Fitting a minibinder to a thioredoxin-like fold

A methionine sits in a surface loop of our target, offering a flexible, greasy side chain for a partner to pack around. The target is a thioredoxin-like fold domain-containing protein from Leucothrix, possibly just one domain of it, and the partner is an 82-residue minibinder.

Target: MKLKWLVLPLIAVFVSFSHLSASTVDDTDTPRTEHVVIEENNLQKLSEEMKRNKLGLVIMFHAEYCDFCDRLEHELLQPMVRSGEYDDKVLIRKIQVDGAYDLVNFNGQQVSSDQLTTMYDASMTPTLVFLDAEGAEQAERILGYTTPDFFAAYVERAINKLHKAVSAQ

Starting binder: MSAPERRLERLARDYVRRNAPNAGPDINVAIEPRDDPDPPADARYQLVIEYRPRGADDPKFIAVGDFPRLREAQRAVLAALQ

This is the structural model for those sequences.
């Protein structure tokens, strides 16, 4: 195996970390919650919403300290959530594979996030999984990430396939 | 040194085949520094698996999350480099 030593990019990161809220985003004034990719912890409650509205679910299985996960979220998933373009077809969530938090699964059972990850065999990240309200995969999962130029089309095709399956149920 | 690397490549190849059945035959594995300029000591490196789905123009990249057998193989390769 060749270890590829990348030339260190001398990107002079300007010293100011402005954690200024980009002003005017006020959670108390927004009729919806934040336009972010939510870390999911209750799939049973989500399943009830999915049944009511005939929605699929896109889960990104992700890990702490995962560069490709951070890029997929920032470059694709967060823009999709903010735009609302797919709100009539899917909910978009993330689940941390190496987390030690509890969640409620599709059957109402309390499990850990890593137990759910094992159930879907999604231990490598990022993995996009396309589920119906019962937690069954209705489109081929997408393993890994590349650049947004082509990846958006892969995700859109999978969302449309999932939406067809959910709409026929 | 080459024995740990072969094990790492076998495990990576088996995972990709199980999870991406349309993957082409060329699966590349690399241990790379993370993009984080100040990473935690236990997260300075990531295992990157590159594979190309049949008919795709671009490869896809996986960073290892929580997969203990691949983490063990990665640590064995890193230890052998010291």

All structures and binding outcomes here are computed, not measured. In each round a script makes swaps in the best binder so far, which we call the parent.

At the start, the binder's Y15, I49 and I62 gather around that methionine, target M124. The binder's third strand pairs with the target backbone, F61 with target Y145 and A63 with target T125.

Is binding lower or higher after E5D and N19Q? Prediction: much lower. In the parent's first helix, E5 touches target M1 and N19 hydrogen-bonds to target R141. The swaps keep the chemistry but change the reach, which may matter for a hydrogen bond. The variant has no reliable placement, so we cannot see what breaks.

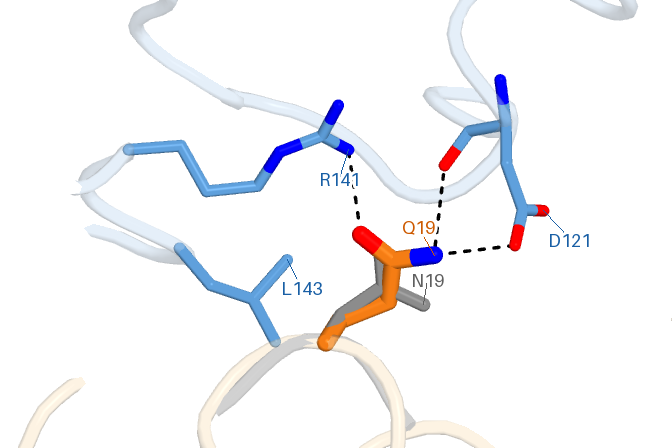
N19Q beside target D121, R141 and L143, with the old side chain gray, the new one orange and the target's residues blue. Each close-up shows one of several predicted models, with close polar atoms joined by dashes; only those that persist from model to model count as bonds in the text.

Does the P59H, F61L variant improve binding? Prediction: no, it is a large regression, with no dependable pose. Loop residue P59 bonds through its backbone to target T146, and F61 lies against target F68. Losing both proline's stiffness and an aromatic ring may unsettle the strand pairing.

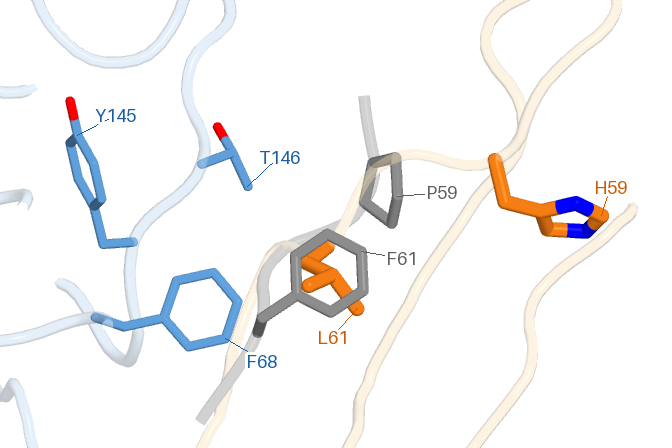
F61L and P59H with target F68, Y145 and T146.

What do D35E and G65A do to the interaction? Prediction: they loosen it greatly, leaving the pose uncertain. Loop residue D35 makes a backbone hydrogen bond to target D67, and glutamate preserves their awkward pairing of negative charges. G65, on the third strand, only grazes target S123 and T125, so a methyl group might crowd it in this arrangement.

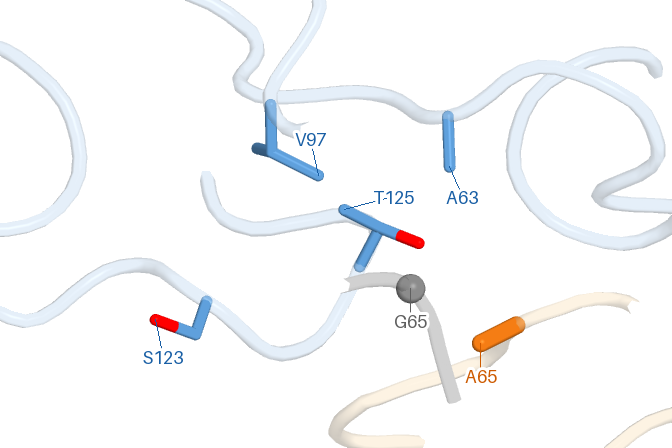
G65A overlaid on the parent's pose, near target V97, S123 and T125.

Is binding lower or higher with N19F and D58Y? Prediction: far lower, and the binder finds no clear position. Phenylalanine cannot make N19's hydrogen bond to target R141. Tyrosine looks a reasonable neighbor for target F150, which loop residue D58 touches, but the pair does not let us judge it separately.

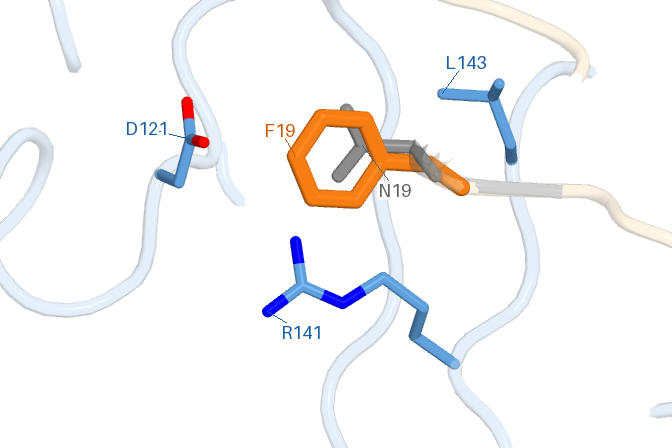
N19F with target D121, R141 and L143.

Are N22S and D58T an improvement? Prediction: no, a major step back, without a trustworthy pose. Loop residue N22 only brushes target E140, while D58 rests on target F150. These modest contacts do not explain so large a loss.

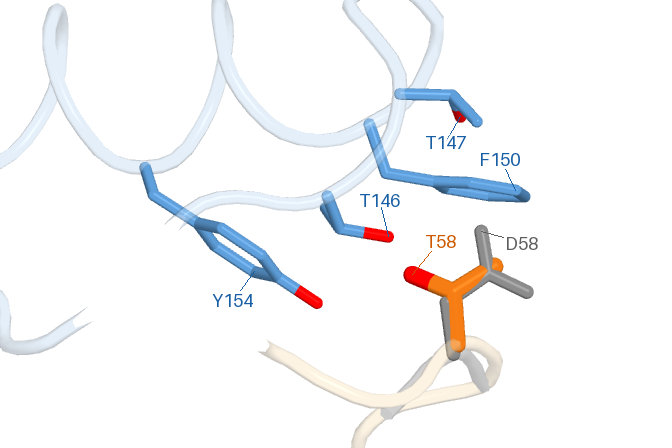
D58T overlaid on the parent's pose, near target T146, F150 and Y154.

What happens to the interaction with N19I and A43Y? Prediction: it loosens sharply, and the modelled placement is unreliable. Isoleucine removes the polar group that meets target R141. Tyrosine adds considerable bulk where loop residue A43 fits against target Y65. Either could be responsible.

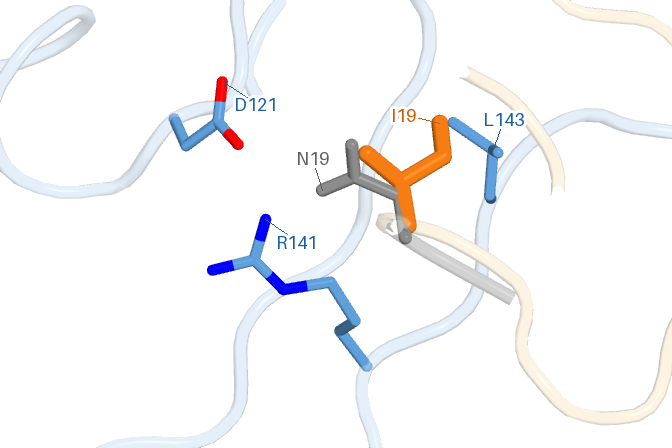
N19I overlaid on the parent's pose, near target D121, R141 and L143.

Do Y15I and V29M lower or raise binding? Prediction: they lower it greatly, with no settled pose. From the first helix, Y15 packs against target M124 and L143 and hydrogen-bonds to the backbone of target D121 and M124. Isoleucine stays greasy but lacks the reach and the hydroxyl. V29, on the first strand, touches only target M1, making it the weaker suspect.

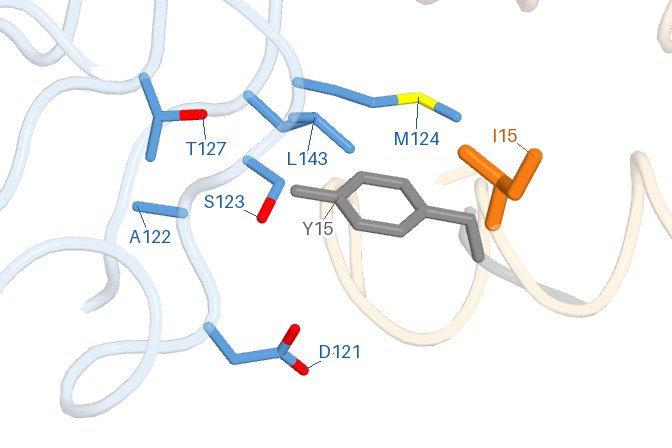
Y15I overlaid on the parent's pose, near target D121, M124 and L143.

Does the Y15S, I62A variant bind better? Prediction: no, far worse, and its position is unresolved. Both original side chains cover target M124 and L143. Shrinking them probably strips that hydrophobic patch, and serine's hydroxyl is likely too short to stand in for tyrosine's.

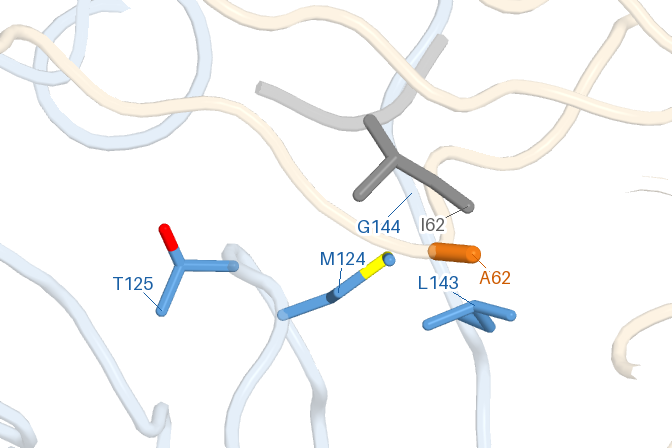
I62A overlaid on the parent's pose, near target M124, T125 and L143.

How do P21Y and F61I affect the interaction? Prediction: they weaken it severely, giving no credible pose. Loop residue P21 scarcely meets target E140, though it may shape the turn after the helix. F61 again gives up its ring against target F68, and again a proline is lost alongside it, so the cause stays ambiguous.

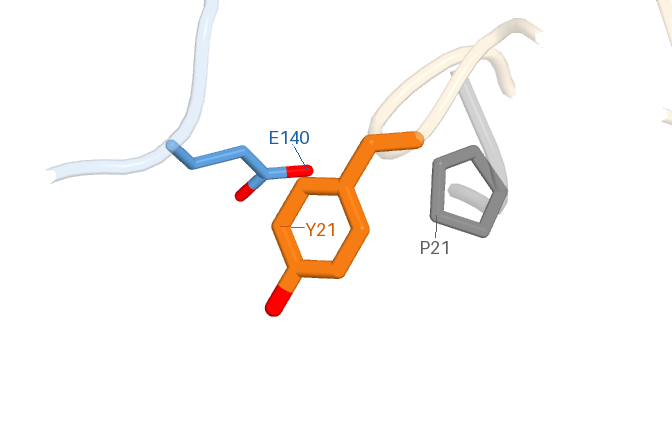
P21Y overlaid on the parent's pose, near target E140.

Is binding lower or higher after D36R and K60I? Prediction: much higher. D36 has no steady target contact, whereas R36 lies against target Y65. K60 rests on target F151 and Y154, an aromatic surface that offers its charge little, whereas I60 makes a backbone hydrogen bond to target T146.

The pose shifts too. Binder A20 reaches target L143, L47 reaches target M124, and P59 packs against target T146, while R34 loses its salt bridge to target D67 and D35 also lets go of it. Since I60 takes over P59's bond, the strand seems to slide by one residue. That reseating may explain the gain, though neither swap is tested alone. Both carry forward into the new parent.

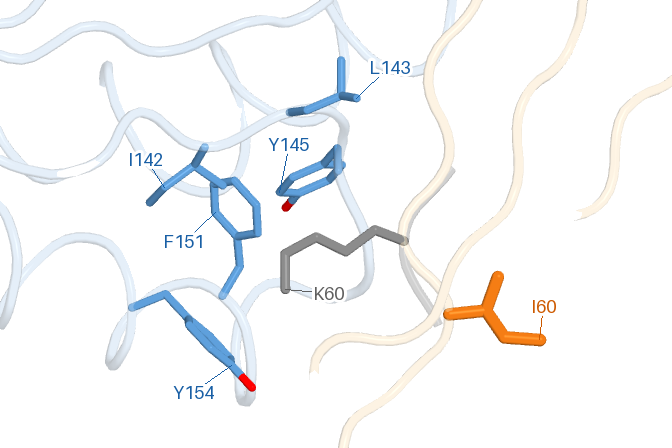
K60I with target Y145, F151 and Y154.

Do N19H and G65K improve on this parent? Prediction: yes, an improvement. N19 now hydrogen-bonds to target D121 and R141. Histidine, able to donate and accept, keeps those bonds and packs against both residues. G65 hardly touches target M124, but K65 lies along it and target S123, perhaps using room opened by the shift.

The gain comes despite Y15 losing its bonds to the backbone of target S123 and M124, and R18 its salt bridge to target D121. Credit belongs to the pair, and both swaps stay. In this new parent, I62 pairs with target Y145 and V64 with target T125, one residue along from the starting arrangement.

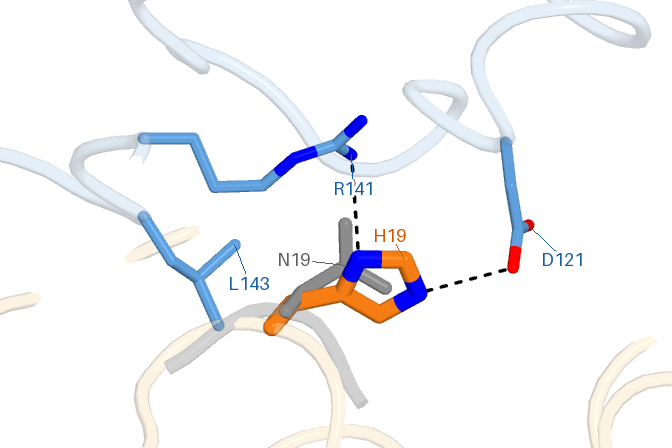
N19H with target D121, R141 and L143.

What do P21A and R34K do to the interaction? Prediction: they loosen it greatly. A21 stays marginal beside target E140. In its loop, K34 keeps arginine's bond to the backbone of target Y65 and adds contact with target D67. The trouble may lie in the accompanying change of pose, which parts L47 from target M124, P59 from target F150 and I60 from target T146.

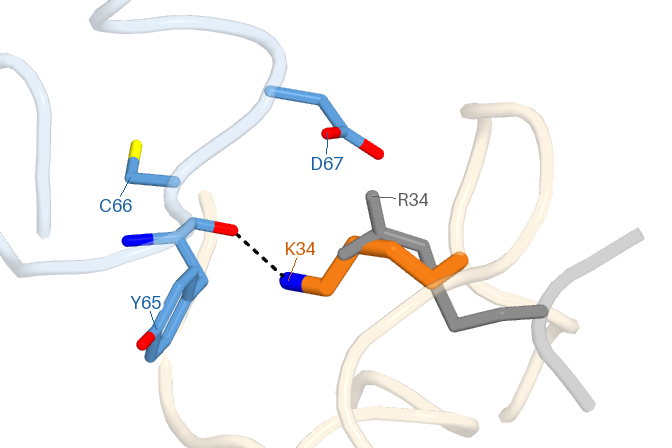
R34K with target Y65, C66 and D67, the old binder overlaid on the new pose.

Is binding lower or higher with A20V and F61Y? Prediction: far lower. V20 still touches target L143, as alanine does. But F61, now nestled among target I142, T146, F151 and Y154, becomes a tyrosine that only skims target G144 through T146. The pocket may not accommodate a hydroxyl. L47 also leaves target M124.

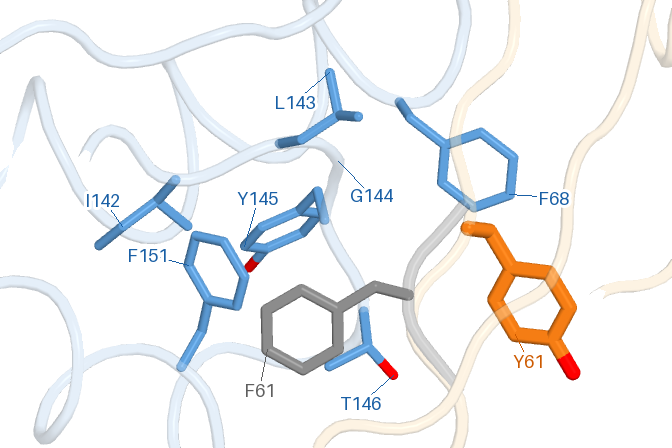
F61Y with target I142, T146 and F151.

Is the F61R, A63V variant an improvement? Prediction: no, a large regression. R61 abandons the pocket for target F68 and pairs with target Y145. V63 leaves alanine's place against target M124 and L143, meeting target C66 and F68 and pairing with target T125. This is the starting strand alignment again, plausibly because a charge suits the hydrophobic pocket poorly.

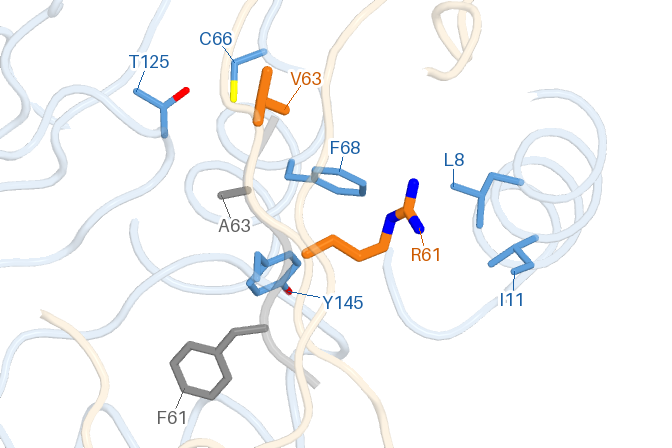
F61R and A63V with target C66, F68, T125 and Y145, the old binder overlaid on the new pose.

How does the interaction respond to R44P and I60Q? Prediction: it weakens a great deal. Position 44 makes no steady target contact either way, though proline could disturb the second strand. Q60 trades the backbone bond to target T146 for one to target Y145, and packs against target T146 and F151. The binder shifts, pulling A20 off target L143, A43 off target Y65 and L47 off target M124, which may outweigh the new polar contacts.

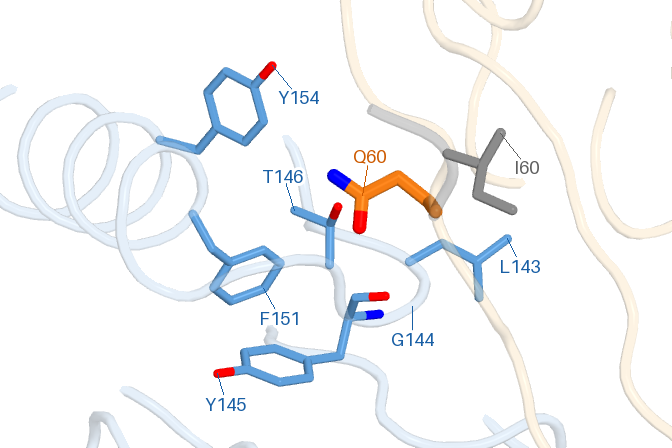
I60Q with target Y145, T146 and F151.

Do F61Q and V64Y lower or raise binding? Prediction: they lower it steeply. Q61 leaves the pocket and pairs with target Y145, as R61 does. V64 fits against target C66 and F68 while pairing with target T125, but Y64 loses all of this and lies on target M124. The strand appears to slip back again.

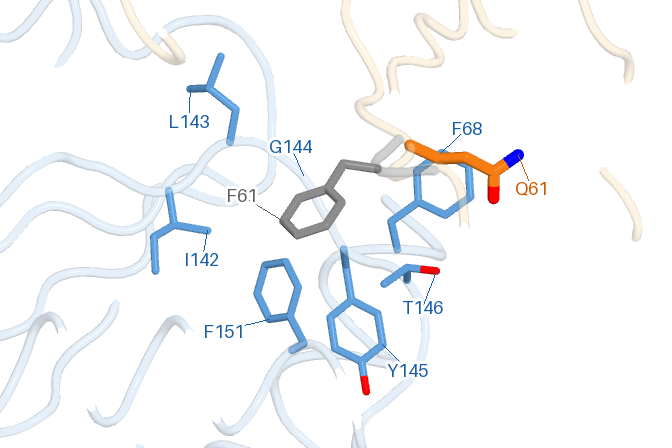
F61Q with target F68, I142, Y145 and F151.

Do P21D and I62M make a better binder? Prediction: no, a much worse one. D21 puts a negative charge near target E140. M62 gives up isoleucine's packing on target F68 and its pairing with target Y145, moving to target M124, L143 and G144. Repulsion and the loss of a strand-favoring branched side chain could both contribute.

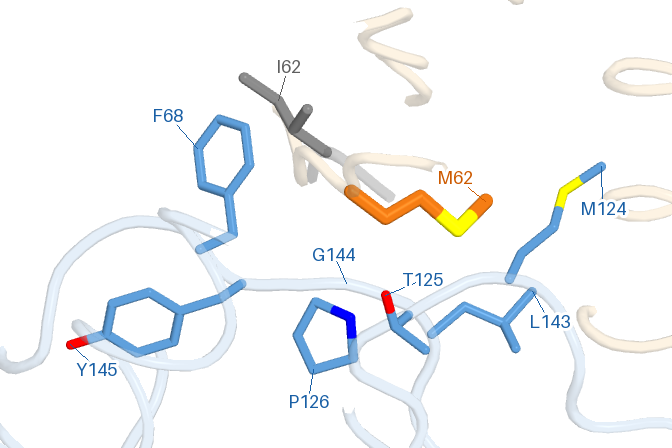
I62M with target F68, M124, L143 and Y145.

The best design overall carries N19H, D36R, K60I and G65K. It is predicted to bind far better than the start, with a confidently modelled interface.

Final binder: MSAPERRLERLARDYVRRHAPNAGPDINVAIEPRDRPDPPADARYQLVIEYRPRGADDPIFIAVKDFPRLREAQRAVLAALQ

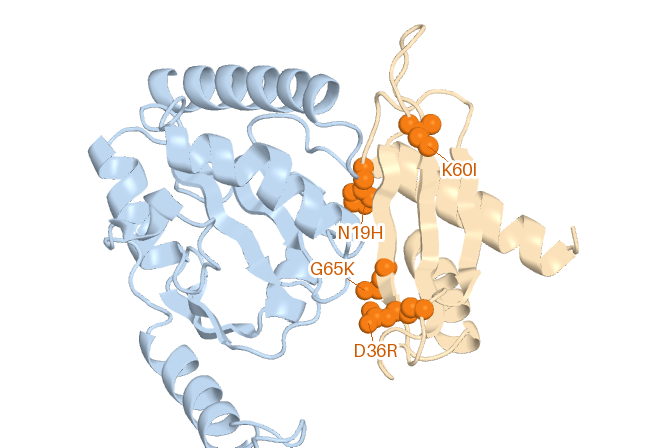
The whole final complex, target pale blue and binder pale orange, with side chains that differ from the start as orange spheres.

What does this target want? The predictions favor a well-aligned binder strand: I60 bonding to target T146, and branched hydrophobic residues at 62 and 64 pairing with target Y145 and T125 while covering target F68. Between them, a small A63 faces target M124 and L143. Just before them, phenylalanine at 61 fills the pocket of target I142, T146, F151 and Y154.

They also favor surrounding target M124 with the binder's Y15, L47, I49 and the long stem of K65, and covering target L143 with Y15, V16, A20 and Y51. Binder position 19 appears to need a compact polar side chain, such as histidine, for target D121 and R141.

Swaps always come in pairs here, so individual verdicts are tentative. Still, the predictions argue against replacing binder F61, shrinking Y15, making position 19 greasy or putting an acid near target E140. A salt bridge is no substitute for fit: R18 regains its link to target D121 in every variant of the final design, yet each loses L47's contact with target M124 and is predicted to bind far worse.